The target is a bacterial acyl carrier protein: MKEIILSILLSIRPEAEFKQSVNFLEDGYLDSFDIIILVSELEKEFNILIPGEQVSPENFMNISTIVSLLDSLINK

The starting nanobody, numbered sequentially along its chain, is: QVQLVESGGGLVQAGDSLRLSCAASGRTDGIYPAAWFRQAPGKEREFVAAIRWSGGETYYADSVRGRFTISKDNAKNTVNLRMNSLKSEDTAIYYCAAIANTDGSSDSGENFQYYWGQGTQVTVSS

Here is the predicted structure of the unmutated complex.
């Protein structure tokens, strides 16, 4: 899962050091438009729907928070 | 206080086209209409299309790619969604979303908030 998420992040921002970051937004690696793209790519990759109210800085600030969000949506 | 006003929804038949429009009014500093989402009855709200305000880059959900077109008018601070080849599966309330940075700047940094409109109903009969 983490490897797939990292691959998607690098497709959006190939120059960013996502693995070392605890907060992508604070580090300036993603902006709010990039989050929209990330959501769409995650939905496609994992065949899920991410509710709009879950699209927040808290859920998308690092790889670990993204994993937690995806696990909750896949495993219900 | 910012108001997002969607317009252009209605009842149409499958194969028809519609054009949705979203305008931001009131204090608009740092607030950019940027995206459309939709919510079908009994389902969660889902992404439809987005446009990057600077430079005009577009992005679409796979379910609408090739049928819907998002565009913007910087002078009017509006975003539009042209929907072609409508299907019954497109029936939903369509919400305009605007992005606001919590510090009032256009900085793409650590804080953002989405504003949502009241929505406009699109109903596609088969």
């Amino acid at each position: 899962m983490k490897e797939i998420i990292l691959s998607i992040l690098l497709s959006i921002r190939p120059e960013a050091e996502f693995k070392q970051s605890v907060n992508f937004l604070e580090d300036g690696y993603l902006d709010s438009f990039d989050i929209i793209i990330l959501v769409s790519e995650l939905e496609k990759e994992f065949n899920i729907l991410i509710p709009g109210e879950q699209v927040s800085p808290e859920n998308f600030m690092n790889i670990s928070t993204i994993v937690s969000l995806l696990d909750s949506l896949i495993n219900k | 206080q910012v108001q997002l006003v969607e317009s252009g929804g209605g009842l149409v038949q499958a194969g028809d086209s519609l054009r949705l429009s979203c305008a931001a009014s009131g204090r608009t500093d740092g607030i950019y209409p940027a995206a459309w989402f939709r919510q079908a009855p009994g389902k969660e709200r889902e992404f439809v299309a987005a446009i990057r305000w600077s430079g005009g880059e577009t992005y679409y959900a796979d379910s609408v790619r090739g049928r819907f077109t998002i565009s913007k008018d910087n002078a009017k601070n509006t975003v539009n969604l042209r929907m072609n080849s409508l299907k019954s599966e497109d029936t939903a309330i369509y919400y305009c979303a605007a992005i606001a940075n919590t510090d009032g700047s256009s900085d793409s940094g650590e804080n953002f908030q989405y504003y949502w409109g009241q929505g406009t109903q699109v109903t596609v009969s088969s």

All structures and binding changes here are computed predictions for each variant, not measurements.

What happens to binding in the Arg52Tyr + Ser108Asp design? It likely goes down. In CDR2, Arg52 forms salt bridges with target Asp31 and Asp34 and rests on Phe33, despite lying near the like-charged Arg13. CDR3's Ser108 has no consistent contact. The edited binder cannot be placed reliably, so the cause is unclear, and the start remains the parent sequence.

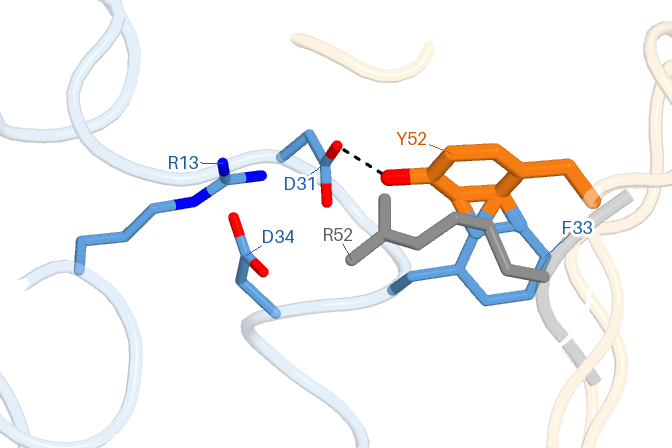
Arg52Tyr, with the old side chain gray, the new one orange, and target Arg13, Asp31, Phe33 and Asp34 blue. Only one of the repeated predictions is pictured each time, with dashes for its possible hydrogen bonds; some don't hold up in repeat predictions, and the text doesn't count them.

Is binding diminished by Glu110Asn + Phe112Met in CDR3? No, it is predicted to be about the same. Asn110 removes a negative charge near target Glu26 but makes little contact. Met112 keeps target Ile35 and trades Leu25, Ser56 and Pro57 for Ser32 and Val55. Neither edit is kept.

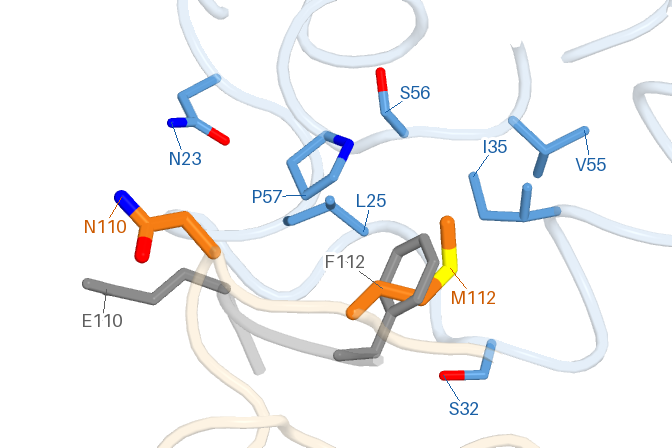
Glu110Asn + Phe112Met beside target Leu25, Ser32, Ile35 and Val55.

Would Phe112Leu make a stronger or weaker binder? Neither; predicted binding is comparable, and the edit is set aside. The smaller leucine retains only target Pro57, and binder Tyr114 loses target Ile36. The contacts do not explain why this costs so little.

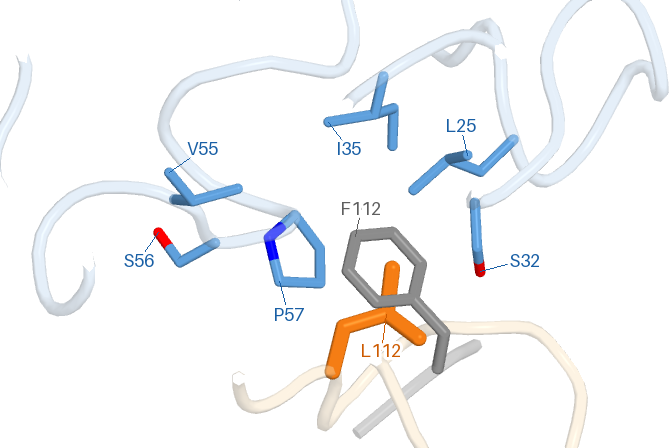
Phe112Leu beside target Leu25, Ile35, Ser56 and Pro57.

Does Ile99Leu raise, lower or preserve binding? It raises predicted binding and joins the parent sequence. This CDR3 residue keeps target Ser32 and Ile36 and adds Ile35 and Val55, while binder Tyr114 reaches target Gly52. Leucine branches farther from the backbone, which may suit this hydrophobic patch better.

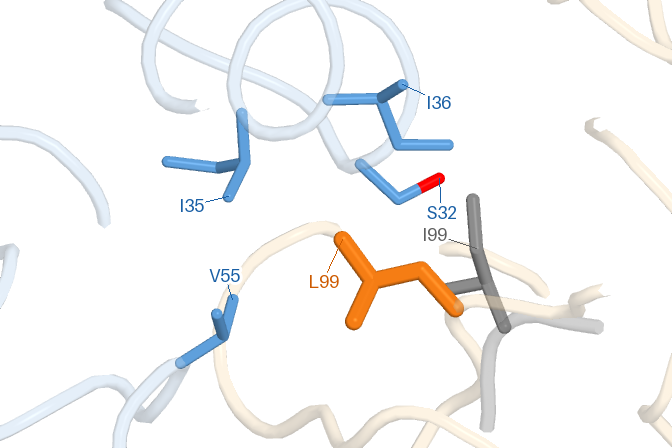
Ile99Leu, with the old binder overlaid on the new pose, beside target Ser32, Ile35, Ile36 and Val55.

Does Gly109Leu + Glu110Lys gain or lose affinity? It gains predicted affinity, and both CDR3 edits carry forward. Gly109 only grazes target Leu25, whereas Leu109 lies against Asp31, Ser32 and Ile35; binder Phe112 gives up that last contact. Lys110 just brushes target Pro57. Added packing may help, as may a positive charge facing an acidic target, but their shares are unknown.

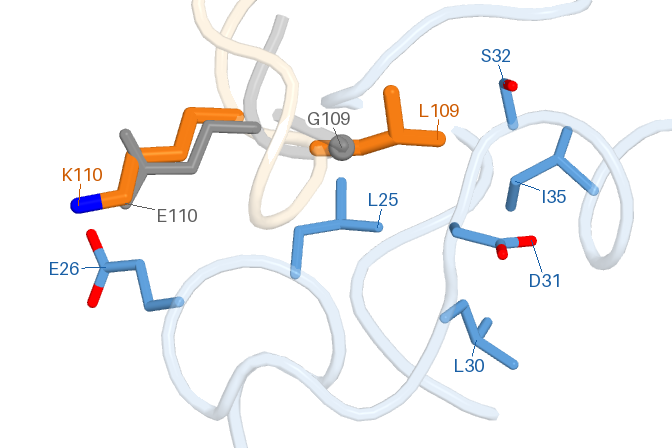
Gly109Leu + Glu110Lys beside target Leu25, Glu26, Asp31, Ser32 and Ile35.

Does Tyr114Leu undermine what the parent sequence does well? Yes, modelled binding weakens, and the edit is dropped. Leu114 in CDR3 keeps target Gly52 and Val55 and adds a backbone hydrogen bond to Gly52. However, binder Phe47 loses target Ile36, and binder Tyr59 loses its hydrogen bond and packing with target Ser40, which may outweigh the gains.

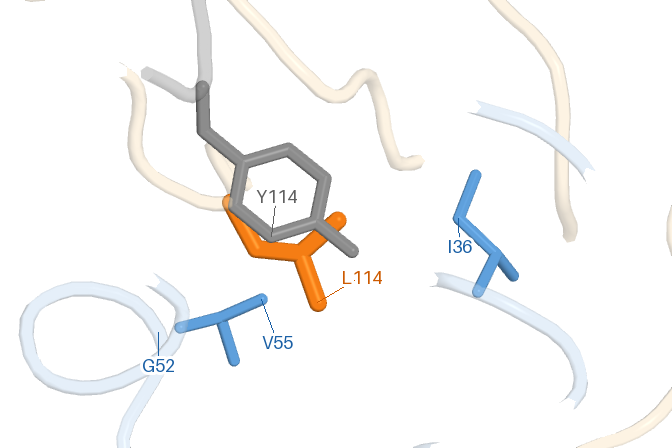
Tyr114Leu beside target Ile36, Gly52 and Val55.

What happens to binding with Arg52Lys + Leu109Val? It likely falls sharply, so neither is kept. Lys52 holds the salt bridge to target Asp31 but not Asp34, while Val109 keeps leucine's partners and adds target Leu25. Binder Phe47 and Glu57 also lose target Ile36 and Phe33, respectively. Neither edit can be blamed alone.

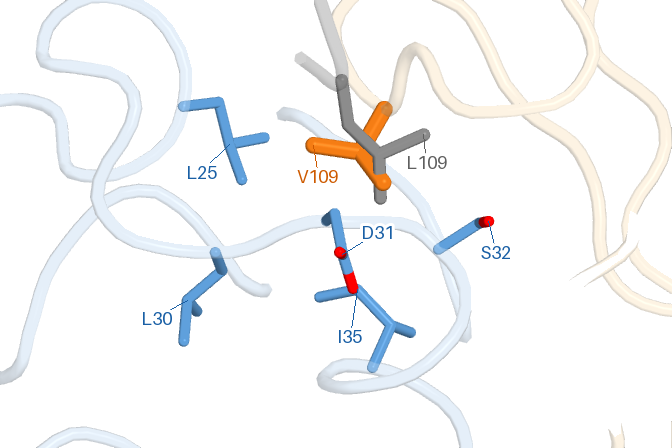
Leu109Val beside target Leu25, Asp31, Ser32 and Ile35.

Is binding diminished by Pro33Val + Tyr114Leu? No, it is predicted to be greatly enhanced, and this becomes the parent sequence. In CDR1, Pro33 has no stable contact, but Val33 meets target Ser32, Phe33 and Ile36. Leu114 again bonds to target Gly52. The pose shifts: framework Phe37 reaches target Ile36 and Ser40, and binder Arg52 leaves target Arg13 and Asp34. Since Tyr114Leu alone hurts, Val33 appears to make the difference, perhaps in cooperation with Leu114.

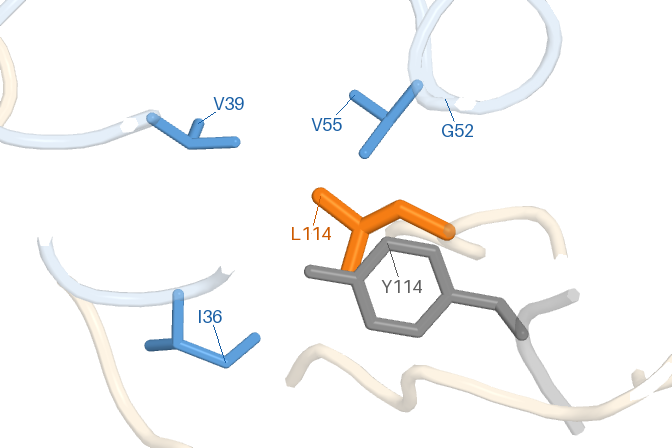
Tyr114Leu beside target Ile36, Val39, Gly52 and Val55.

Would Thr58Tyr give a stronger or weaker binder? Neither, by prediction, and it is not adopted. Both side chains at this CDR2 position only skim target Phe33, so the ring seems to find little to grip.

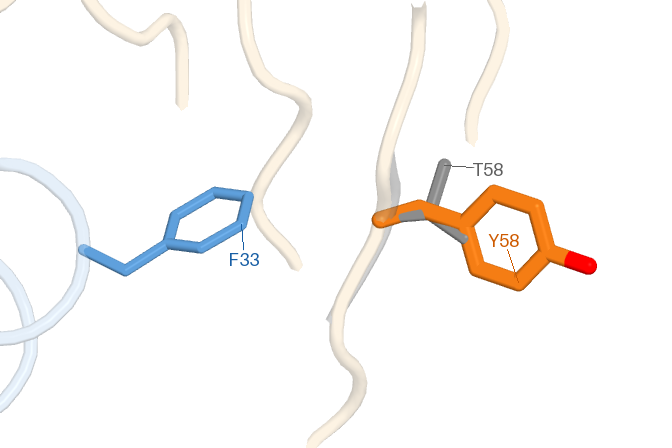
Thr58Tyr beside target Phe33.

Does Glu57Ala raise, lower or preserve binding? It preserves computed binding, and the parent sequence stands. Alanine here in CDR2 still touches target Phe33, suggesting that the carboxylate contributes little.

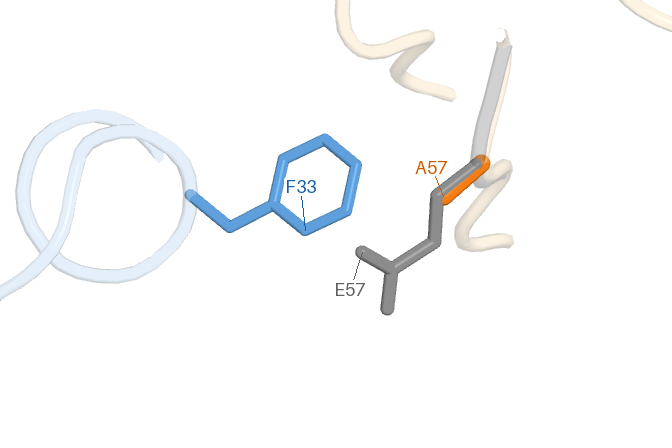
Glu57Ala beside target Phe33.

Does Val33Leu + Phe112Leu gain or lose affinity? Predicted affinity drops steeply, and the pair is discarded. Leu33 keeps valine's partners. Phe112, however, spans target Leu25, Ile35, Val55, Ser56 and Pro57, of which Leu112 retains only Pro57. Binder Leu109 also loses target Ser32.

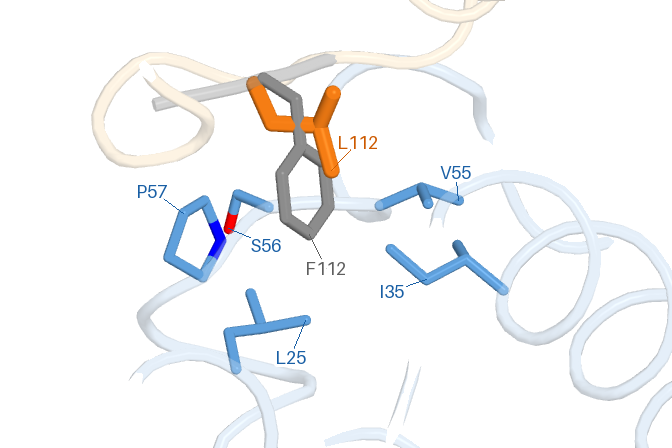
Phe112Leu beside target Leu25, Ile35, Val55, Ser56 and Pro57.

Does Lys110Gly + Leu114Tyr undermine the parent sequence? Yes, expected binding is far weaker, and neither stays. Position 110 remains peripheral, while Tyr114 keeps the backbone bond and adds target Ile36 and Val39. Yet framework Phe47 and Trp116 lose their respective hydrogen bonds to target Ser40 and Ile50. The larger ring may unseat the binder, though glycine's flexibility could also matter.

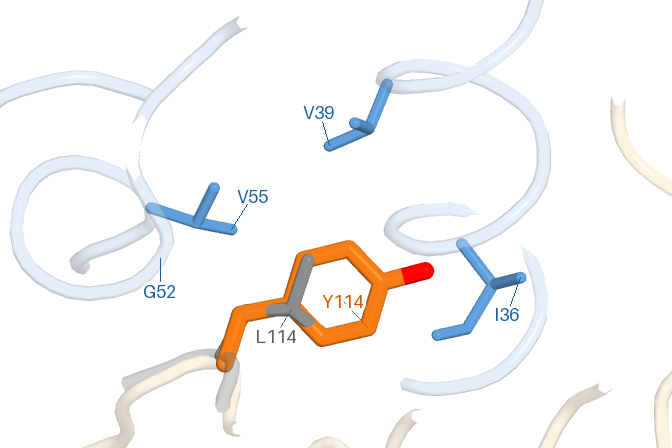
Leu114Tyr beside target Ile36, Val39, Gly52 and Val55.

What happens to binding with Gln113Pro? It likely goes far down, so glutamine stays. Gln113 in CDR3 sits against target Gly52 and Glu53, which proline hardly reaches, and binder Trp116 loses its bond to target Ile50. Proline's constrained backbone may distort the stretch that pairs with this target loop.

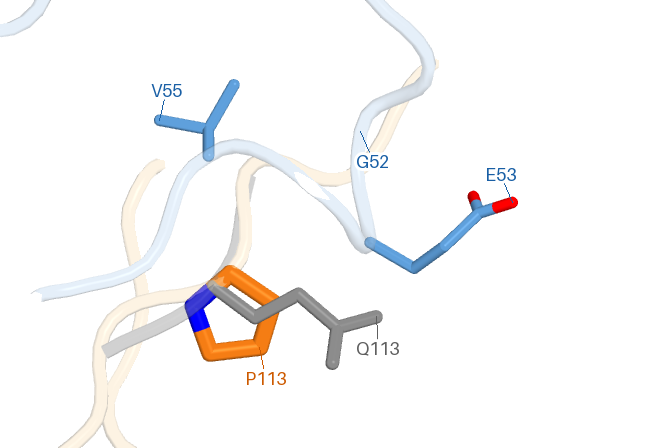
Gln113Pro beside target Gly52, Glu53 and Val55.

Is binding diminished by Val33Leu alone? No, it is predicted to be about the same, and valine stays. Either residue contacts target Ser32, Phe33 and Ile36. This implicates Phe112Leu in the earlier pair's loss, even though the starting nanobody tolerates it.

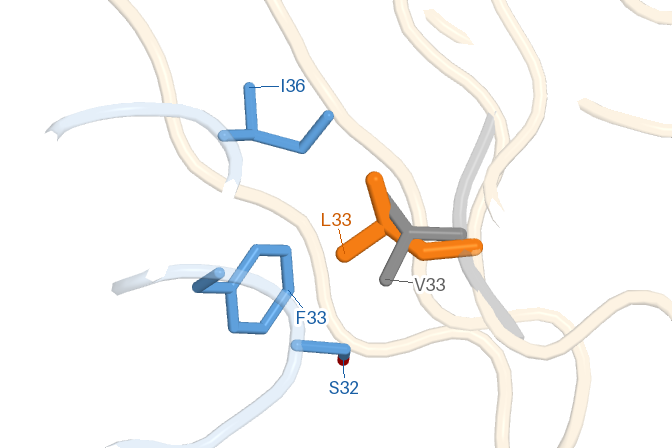
Val33Leu beside target Ser32, Phe33 and Ile36.

Would Phe112Leu + Leu114Tyr make a stronger or weaker binder? Much weaker, by prediction, so it is dropped. The design changes both residues lying on target Val55 and yields no reliable pose. Its new contacts are unknown, but the result echoes the recent losses involving each edit.

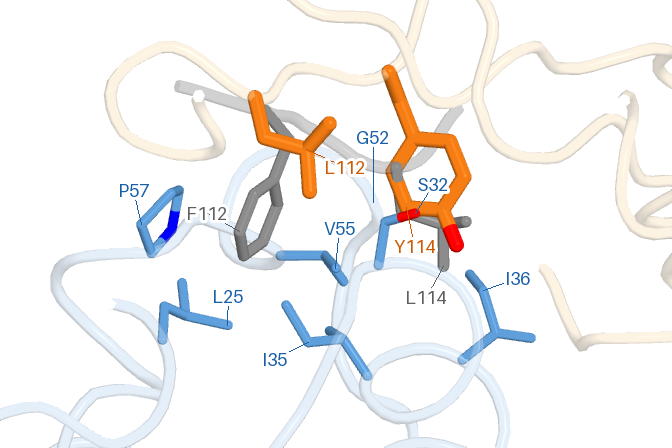
Phe112Leu + Leu114Tyr beside target Leu25, Ile35, Gly52, Val55 and Pro57.

Does Glu57Asp + Ser106Pro raise, lower or preserve binding? It preserves modelled binding and is not carried forward. The shorter Asp57 still meets target Phe33, and CDR3 position 106 has no lasting contact either way.

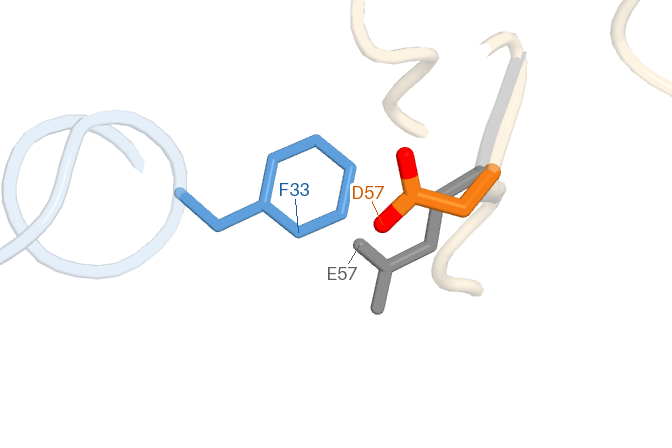
Glu57Asp beside target Phe33.

Does Tyr32Lys + Leu99Arg gain or lose affinity? It loses a great deal of predicted affinity and is discarded. Tyr32 in CDR1 only grazes target Ser32, while Leu99 presses on target Ser32 and Ile35. Burying a charge at position 99 is plausibly costly, but with paired edits and no dependable pose, that remains an inference.

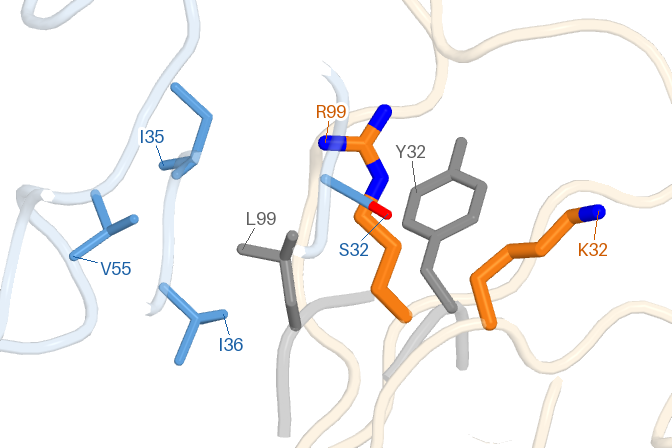
Tyr32Lys + Leu99Arg beside target Ser32, Ile35, Ile36 and Val55.

Does Tyr32Leu + Arg52Met undermine the parent sequence? No, predicted binding improves, and both edits are kept. Leu32 settles against target Ser32, while Met52 gives up the salt bridge to target Asp31 and hydrogen bond to Ser32, and only brushes Phe33. Binder Phe47 gains target Phe33 as binder Val33 and Glu57 lose it, and Leu114 reaches target Val39. This repacking may outweigh the lost polar bonds, though neither edit is isolated.

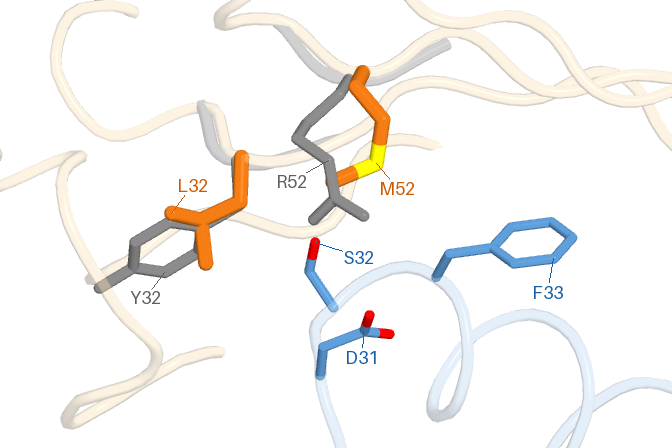
Tyr32Leu + Arg52Met beside target Asp31, Ser32 and Phe33.

What happens to binding with Leu99Ser + Phe112Tyr? It likely falls a long way, and the parent sequence stands. Small, polar Ser99 loses target Ser32 and Ile35, Tyr112 loses target Leu25, and binder Leu109 slips off target Ile35. Thinner hydrophobic packing is a plausible cause.

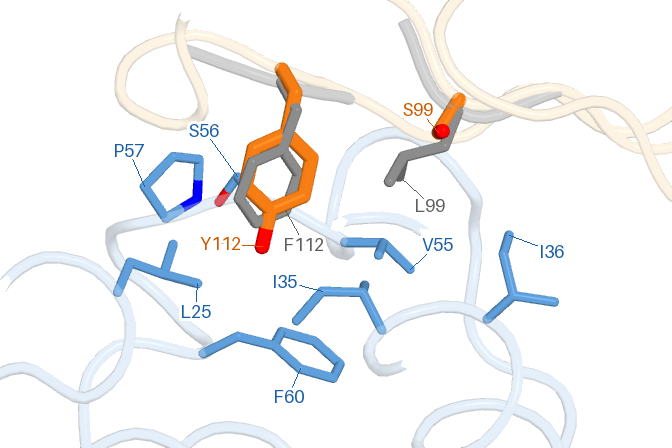
Leu99Ser + Phe112Tyr beside target Leu25, Ile35, Val55 and Pro57.

The best design carries Tyr32Leu + Pro33Val + Arg52Met + Ile99Leu + Gly109Leu + Glu110Lys + Tyr114Leu. It has a confidently modelled interface and is predicted to bind far better than the start: QVQLVESGGGLVQAGDSLRLSCAASGRTDGILVAAWFRQAPGKEREFVAAIMWSGGETYYADSVRGRFTISKDNAKNTVNLRMNSLKSEDTAIYYCAALANTDGSSDSLKNFQLYWGQGTQVTVSS

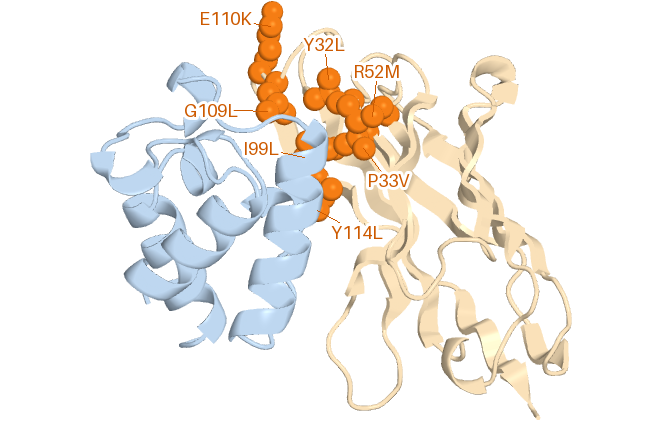
The final complex, with the target pale blue, the binder pale orange and the changed side chains as orange spheres.

The predictions favor hydrophobic cover for the target helix bearing Ser32, Phe33, Ile35 and Ile36. On the binder, that means leucine at 99 and 109, valine or leucine at 33, and framework Phe37 and Phe47 alongside. Leu32 and Met52 are favored as a pair, so a salt bridge from position 52 appears dispensable.

Along the target stretch from Ile50 to Pro57, they favor binder Phe112 for its broad reach, Gln113 over proline, and leucine at 114 once Val33 is present, with Leu114 and Trp116 hydrogen bonding to the target backbone. Binder positions 57, 58 and 106 seem permissive. The predictions disfavor the designs with a charged or small polar residue at 99, tyrosine or lysine at 52, or, in the shifted pose, leucine at 112 or tyrosine at 114, though each of those losses comes from paired edits.